Our target is RimP, a factor that helps the small ribosomal subunit mature, here from an Omnitrophica bacterium. The site combines a helix, the edge of a neighbouring strand and the loops around them.

The target sequence: MVDSQRNQIKFKVQEIAKEHEAELIELKVFLSGGKYIVRCLIDYLQGGITVNVCALINKRIVSCIEESNFLDRGYTVEVNSPGLDRPLTSYKDFLRTKGRLISLWLNEPFCEKEYLEGELMRVDEDSLILNSKDEVLKIDFAKIKLGKEKIKI

The starting minibinder, 66 residues long: GIIIEPGEGGALVIRVEGDFDEMLDVIDSFDPSKLRIISVTKTKDYIRARFYDLNLRRYVEVILDL

This is the structural model for those sequences.
């Protein structure tokens, strides 16, 4: 795929996402099985984009690609949101998971623990507040190796 | 109408007989606060929404053939 085509798709997807008050977090365009895969990672700033909004955005992206005739072969459009297995590393990653149960792996031990889990209560520019086993902990981002959303099964 | 069938790994698969608006209506029957989106995929042949439902503790696929 030519870089100019990918950039045009990116700009159009960003515009569509913005019209739904969402943001494009990541865009990948690649060949698989002789067809293009247009994979968009989209969410609200505070998280919580719905399946229906993703489906509406997907339909609009497909219409946009068809109107442009940029792709000379079959294609698939995927609109995803940050999933359960996506590592949380940035301020925005954590902001989107506020209010959820998360796991944290630390660069250095906190009270002899390199692993914490709890409800993400608050996200600030430099740190987060975790409610872990009824203890309110302030954890600087610099001490976090990565986080993940945790679901009780 | 809809057709309910078993999916891989115990997933709930719902095939929508109708149009896109009926697909959205089916998805609206789920509590959006309890869903975790895996993907919404569209090809020339179908549109598929795949998500995890925290209430059902199952993966769900809603599929509209085009």
């Amino acid at each position: 795929m030519v870089d100019s085509q990918r950039n045009q798709i990116k700009f159009k997807v960003q515009e569509i996402a913005k019209e739904h008050e969402a943001e494009l977090i990541e865009l990948k365009v690649f060949l698989s099985g002789g067809k293009y895969i247009v994979r968009c990672l989209i969410d609200y700033l505070q998280g919580g984009i719905t399946v229906n909004v993703c489906a509406l955005i997907n339909k609009r992206i497909v219409s946009c690609i068809e109107e442009s005739n940029f792709l000379d072969r079959g294609y698939t459009v995927e609109v995803n949101s940050p999933g359960l297995d996506r590592p949380l590393t940035s301020y925005k990653d954590f902001l989107r998971t506020k209010g959820r149960l998360i796991s944290l792996w630390l660069n250095e031990p906190f009270c002899e623990k390199e692993y914490l889990e709890g409800e993400l209560m608050r996200v600030d520019e430099d740190s987060l507040i975790l409610n872990s086993k009824d203890e309110v902990l302030k954890i600087d981002f610099a001490k976090i190796k990565l986080g993940k959303e945790k679901i009780k099964i | 109408g809809i057709i309910i069938e078993p999916g891989e790994g115990g997933a709930l698969v719902i095939r929508v007989e109708g149009d896109f608006d009926e697909m959205l209506d089916v998805i609206d029957s789920f509590d959006p606060s309890k869903l975790r989106i895996i993907s919404v995929t569209k090809t020339k042949d179908y549109i598929r929404a795949r998500f995890y439902d925290l209430n059902l503790r199952r993966y769900v696929e809603v599929i509209l053939d085009l």

At the outset, the binder's first helix lies against target residues Val51 to Lys59, and its third strand pairs with the backbone of target Val77 and Val79. Every structure and outcome here is predicted by a model, with nothing measured at the bench. Each step mutates the best binder so far, which we call the reference.

## Step 1: Position 39

We begin with p.Ser39Asn, and predicted affinity falls. Both serine and asparagine, on the binder's third strand, only graze target Val79 and Asn80, so the contacts don't explain the loss.

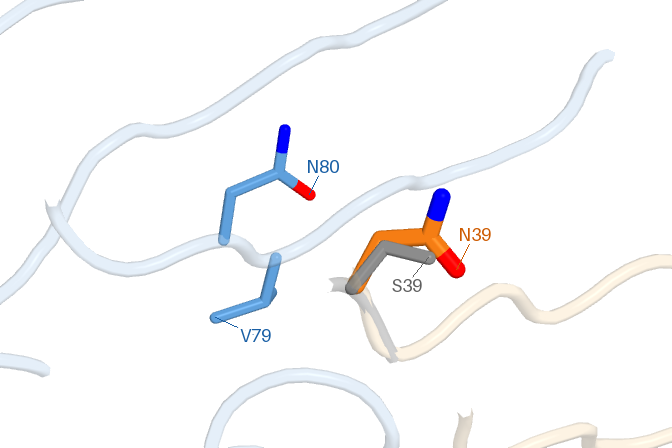
Here is p.Ser39Asn, with the old side chain gray, the new one orange, and target Val79 and Asn80 blue. Each close-up shows one of several predicted models, with close polar atoms joined by dashes; only those that persist from model to model count as bonds in the text.

## Step 2: Positions 24 and 35

Together, p.Leu24Val and p.Leu35Ala leave predicted binding about the same. Valine keeps the helix's packing and backbone hydrogen bond with target Asn52, while loop position 35 still just brushes target Val51. We keep neither.

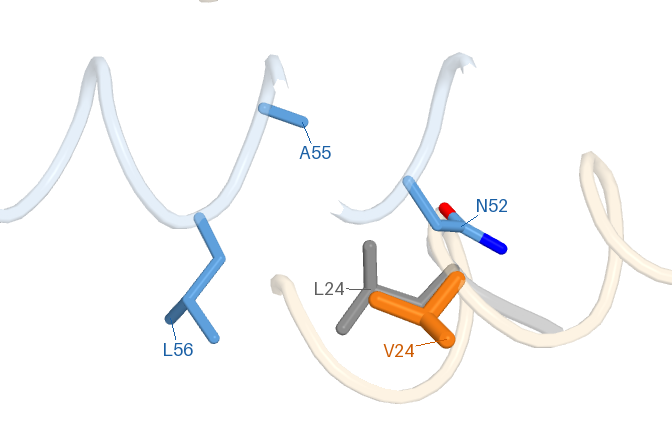
The mutation p.Leu24Val appears beside target Asn52, Ala55 and Leu56.

## Step 3: Positions 20 and 38

With p.Phe20Tyr and p.Ile38Leu, the modelled interaction gets much weaker. On the helix, tyrosine gains a hydrogen bond to the backbone of target Ala55 but loses contact with target Lys59. Loop position 38 skims target Asn80 either way. This pair alone can't tell us which mutation hurts.

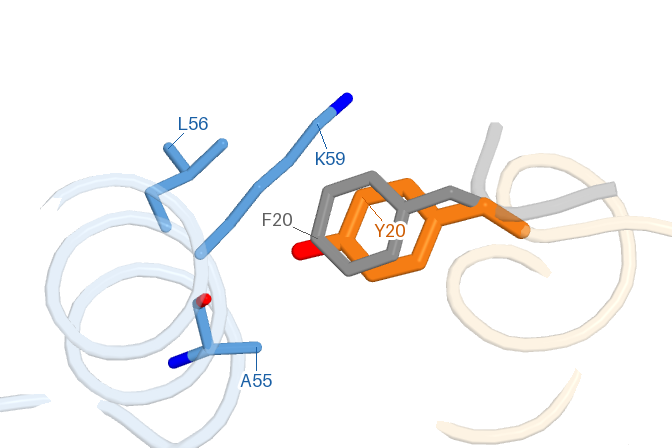
We see p.Phe20Tyr with target Ala55, Leu56 and Lys59.

## Step 4: Position 36

The p.Arg36Asn design is predicted to bind far worse. From its loop, arginine reaches target Leu84, Arg100 and Glu149, forming a salt bridge with the glutamate. The shorter, neutral asparagine retains only Leu84. The bridge and packing probably outweigh any repulsion between the arginines.

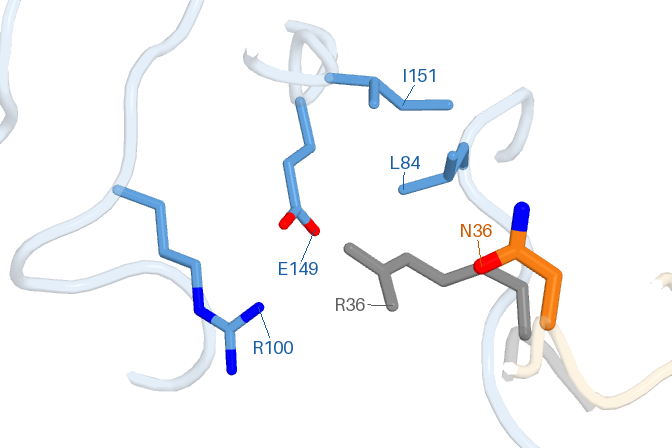
Target Leu84, Arg100, Glu149 and Ile151 are drawn with p.Arg36Asn.

## Step 5: Positions 17 and 57

Next come p.Glu17Thr and p.Arg57Glu, and predicted affinity hardly moves. Both sit on strands. Position 17 has no lasting target contact, and position 57 gives up its contact with target Ile153, which therefore looks dispensable. The reference stands.

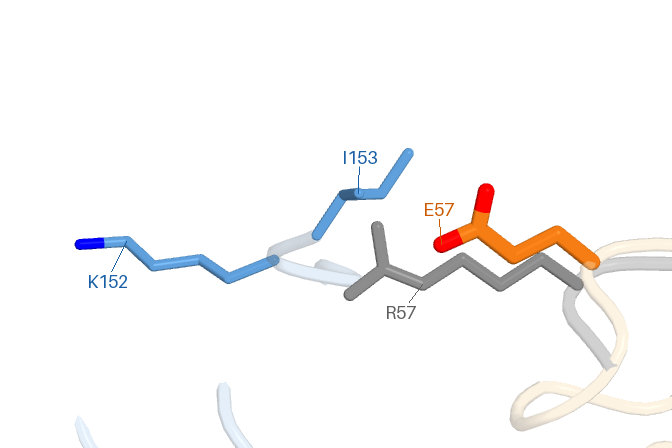
This is p.Arg57Glu with target Lys152 and Ile153.

## Step 6: Positions 42 and 47

Combining p.Lys42Leu and p.Ile47Val makes binding much less likely, by the model. Leucine preserves the strand pairing with target Val77 and adds contact with target Lys59. On the fourth strand, valine loses a faint touch on target Ala55, and binder Val40 stops resting against target Asn58. Looser packing on the target helix may be the cost.

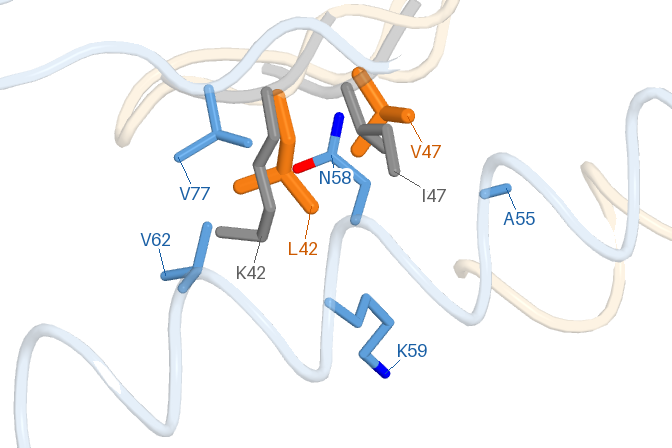
Both p.Lys42Leu and p.Ile47Val appear with target Ala55, Asn58, Lys59, Val62 and Val77.

## Step 7: Position 42

Reversing the charge with p.Lys42Glu leaves the modelled interaction about as strong. Glutamate holds on to target Val62 and Val77 and adds a salt bridge to target Lys59, perhaps offset by the cost of shedding water. Our reference is still the starting design.

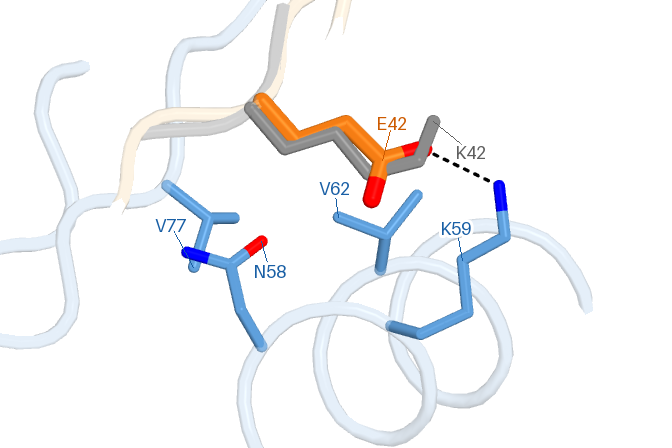
Here p.Lys42Glu sits near target Lys59, Val62 and Val77.

## Step 8: Positions 42 and 59

With p.Lys42Arg and p.Tyr59Trp, predicted affinity rises, and both enter the reference. Arginine makes the same contacts as lysine, and binder position 59, on the fifth strand, has no stable target contact before or after. Elsewhere, target Thr50 exchanges binder Ile37 for Pro32 and Ile38, while Ile37 replaces binder Arg36 against target Leu84. The benefit may be indirect.

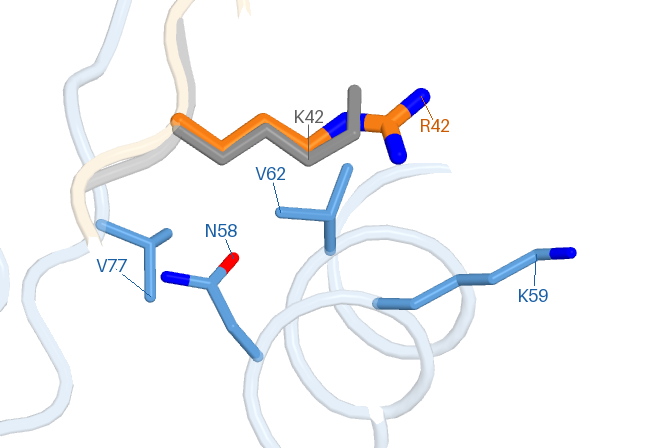
We see p.Lys42Arg with target Asn58, Lys59, Val62 and Val77.

## Step 9: Position 20

After p.Phe20Asp, predicted binding is roughly unchanged. The ring's packing against target Ala55, Leu56 and Lys59 gives way to a salt bridge with that lysine. One interaction may compensate for the other. Phenylalanine stays.

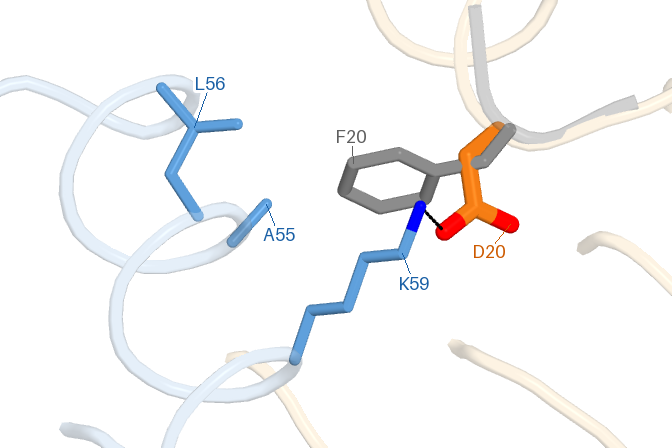
Target Ala55, Leu56 and Lys59 accompany p.Phe20Asp.

## Step 10: Position 20

On its own, p.Phe20Tyr makes little difference to predicted affinity and isn't kept. Tyrosine again bonds to the backbone of target Ala55, this time leaning on target Lys59. Suspicion for step 3 shifts toward p.Ile38Leu, although the reference has since changed.

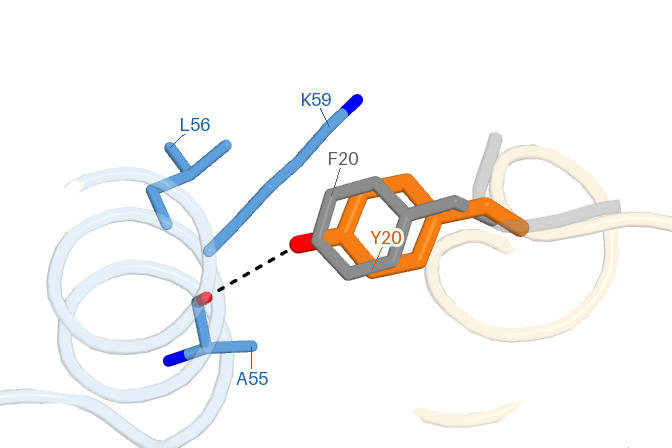
This view shows p.Phe20Tyr beside target Ala55, Leu56 and Lys59.

## Step 11: Position 49

The p.Ala49Leu design is about as likely to bind, by the model, so we retain alanine. Leucine reaches from the fourth strand to press against target Val51, but binder Leu35 loses that same partner, and other contacts slip. The extra bulk seems merely to redistribute packing.

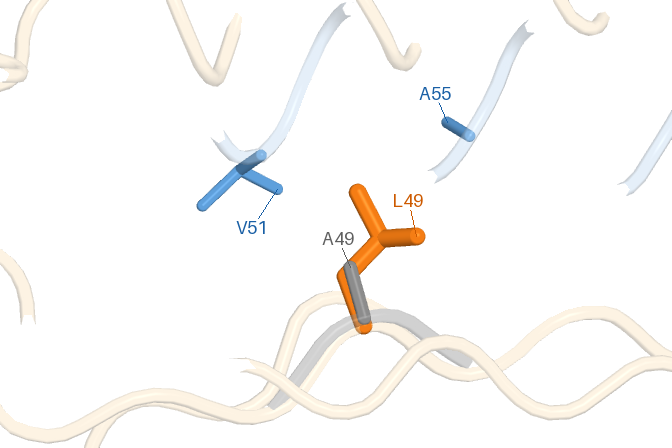
Here is p.Ala49Leu with target Val51 and Ala55.

## Step 12: Position 36

Predicted affinity is lower with p.Arg36Glu. Packing against target Arg100 and Glu149 disappears, and a negative charge now sits near that glutamate in place of the salt bridge. As in step 4, arginine's reach and charge appear to matter.

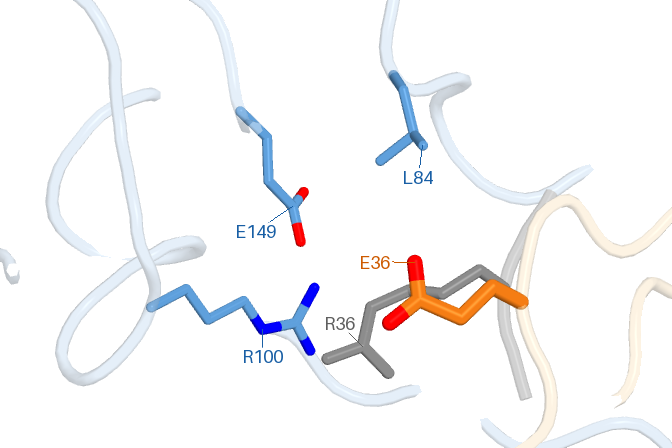
The mutation p.Arg36Glu is drawn with target Leu84, Arg100 and Glu149.

## Step 13: Position 27

With p.Ile27Leu, modelled binding holds about level. This helix position still meets target Val51 but lets go of target Asn52, suggesting that the hydrophobic contact is enough here. The reference keeps isoleucine.

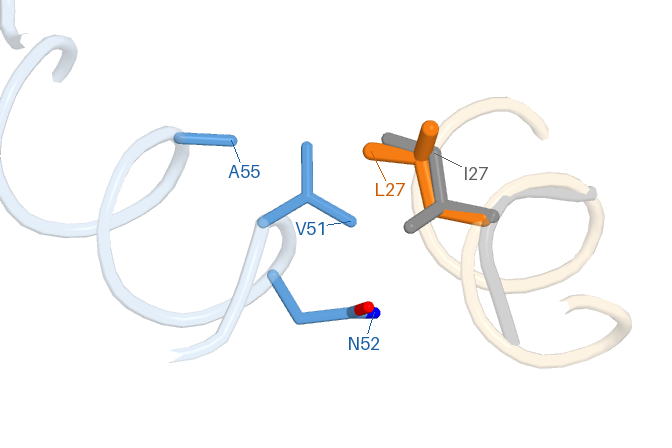
We see p.Ile27Leu near target Val51, Asn52 and Ala55.

## Step 14: Position 49

Now p.Ala49Ser gives much the same predicted affinity, and we pass it over. Like alanine, serine scarcely reaches target Val51, so its hydroxyl probably has little to add or disturb.

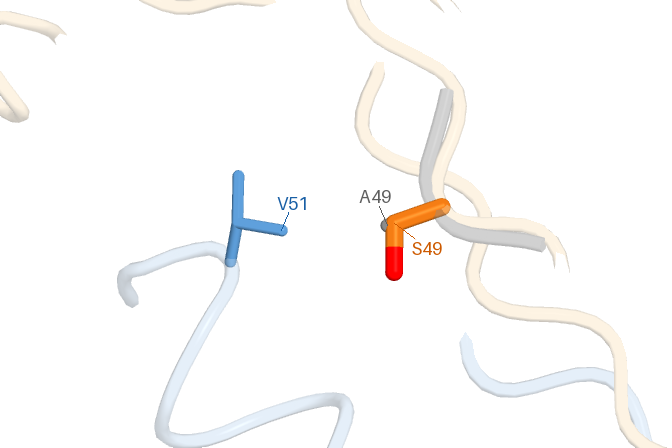
Target Val51 is shown with p.Ala49Ser.

## Step 15: Positions 36 and 38

Pairing p.Arg36Pro with p.Ile38Leu weakens the modelled interaction sharply. Proline touches target Ile151 but forfeits the bridge to target Glu149, and it may constrain the loop. Leucine retains isoleucine's contacts with target Thr50, Val51, Cys54 and Ser81. Losing arginine is a plausible cause, though p.Ile38Leu also featured in step 3 and may contribute.

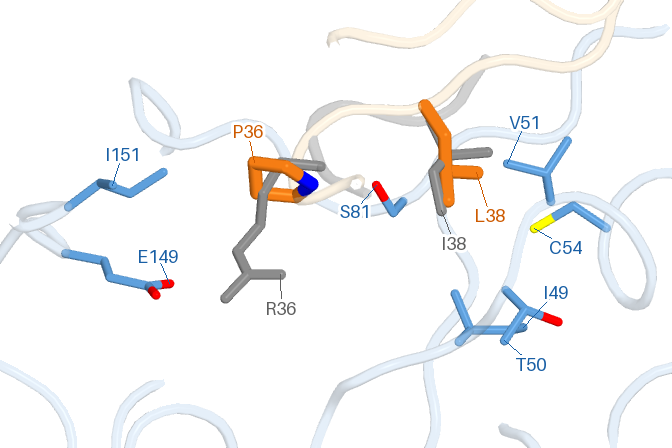
Here p.Arg36Pro and p.Ile38Leu appear with target Thr50, Val51, Cys54, Ser81, Glu149 and Ile151.

## Step 16: Positions 39 and 42

Together, p.Ser39Ala and p.Arg42Leu barely shift predicted affinity, and neither is adopted. Alanine drops the hydrogen bond that serine now makes to target Asn80, while leucine adds packing against target Asn58 and Lys59. These effects could cancel. Still, leucine's acceptability here hints that p.Ile47Val was the trouble in step 6.

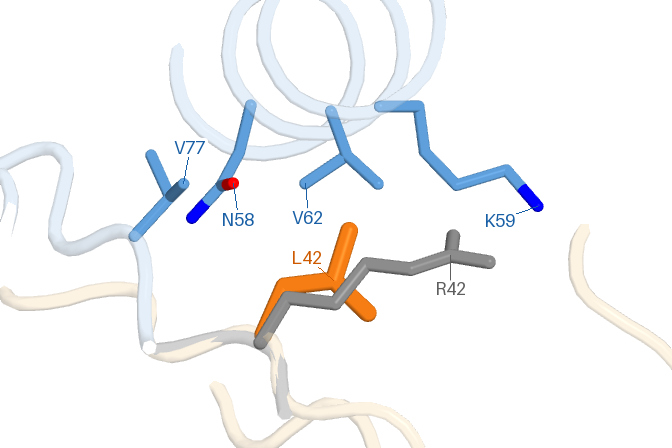
This is p.Arg42Leu beside target Asn58, Lys59, Val62 and Val77.

## Step 17: Position 42

The reversion p.Arg42Lys is predicted to bind about equally well. Either residue lies against target Val62 and pairs its backbone with target Val77. Arginine stays, but this comparison points to p.Tyr59Trp as the source of the gain in step 8, perhaps through the binder's own packing.

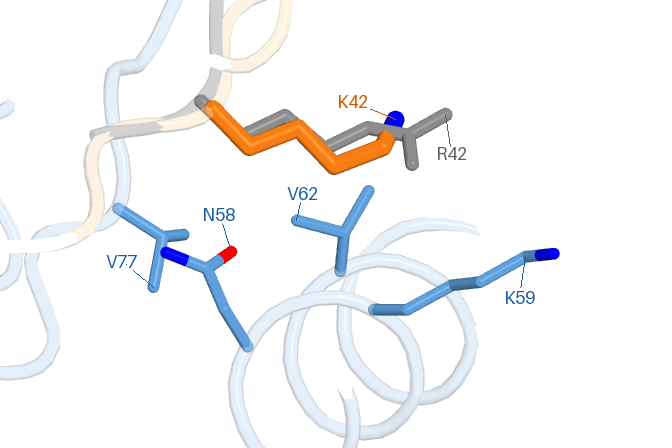
Target Asn58, Lys59, Val62 and Val77 are drawn with p.Arg42Lys.

## Step 18: Position 37

With p.Ile37Glu, the modelled interaction gets stronger, and this becomes the reference. Glutamate keeps the loop's contact with target Leu84, adds target Gly83, and hydrogen bonds to the Leu84 backbone. Binder Arg36 also regains that leucine. A carboxylate can accept a bond from a backbone amide, as isoleucine's side chain cannot, which plausibly explains the gain.

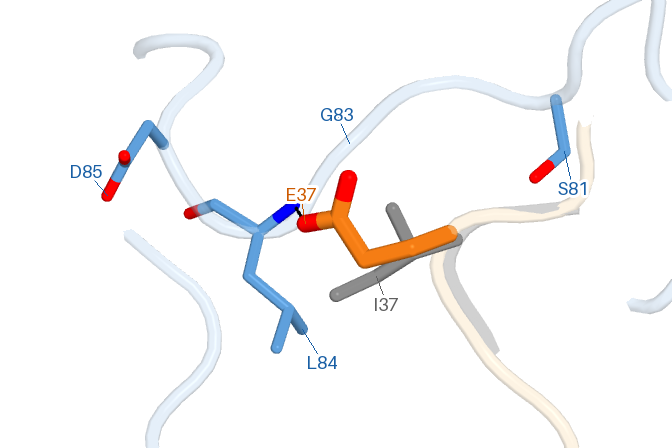
We see p.Ile37Glu with target Ser81, Gly83, Leu84 and Asp85.

## What RimP asks of a binder

The best design carries p.Ile37Glu, p.Lys42Arg and p.Tyr59Trp, and it is predicted to bind far better than the start.

Its sequence: GIIIEPGEGGALVIRVEGDFDEMLDVIDSFDPSKLREISVTRTKDYIRARFYDLNLRRWVEVILDL

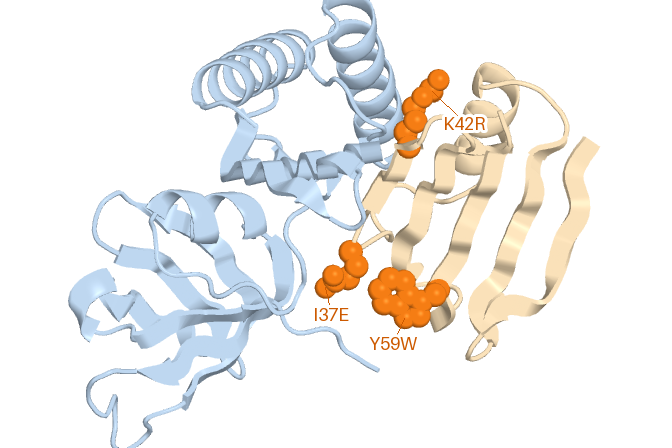
The whole complex shows the target in pale blue, the binder in pale orange and the mutated side chains as orange spheres.

The predictions favor a binder that pairs backbones with the target, through binder Ile38, Val40 and position 42 against target Ser81, Val79 and Val77. Alongside, binder Leu24, Ile27 and Phe51 offer hydrophobic surface to the target helix, and binder Asp28 bonds to target Asn52.

In the binder's loop, they favor a long, positive arginine at 36, reaching target Glu149, and glutamate at 37, meeting the backbone of target Leu84. Tryptophan at binder position 59 seems to help indirectly. Binder positions 20, 42 and 49 accept varied chemistry, and new salt bridges or extra packing there bring no clear predicted gain.

The model argues against replacing binder Arg36 or putting asparagine at 39, where a small side chain seems preferable. More tentatively, since these mutations only came in pairs, it argues against leucine at 38 and valine at 47, so isoleucine is the safer choice at both.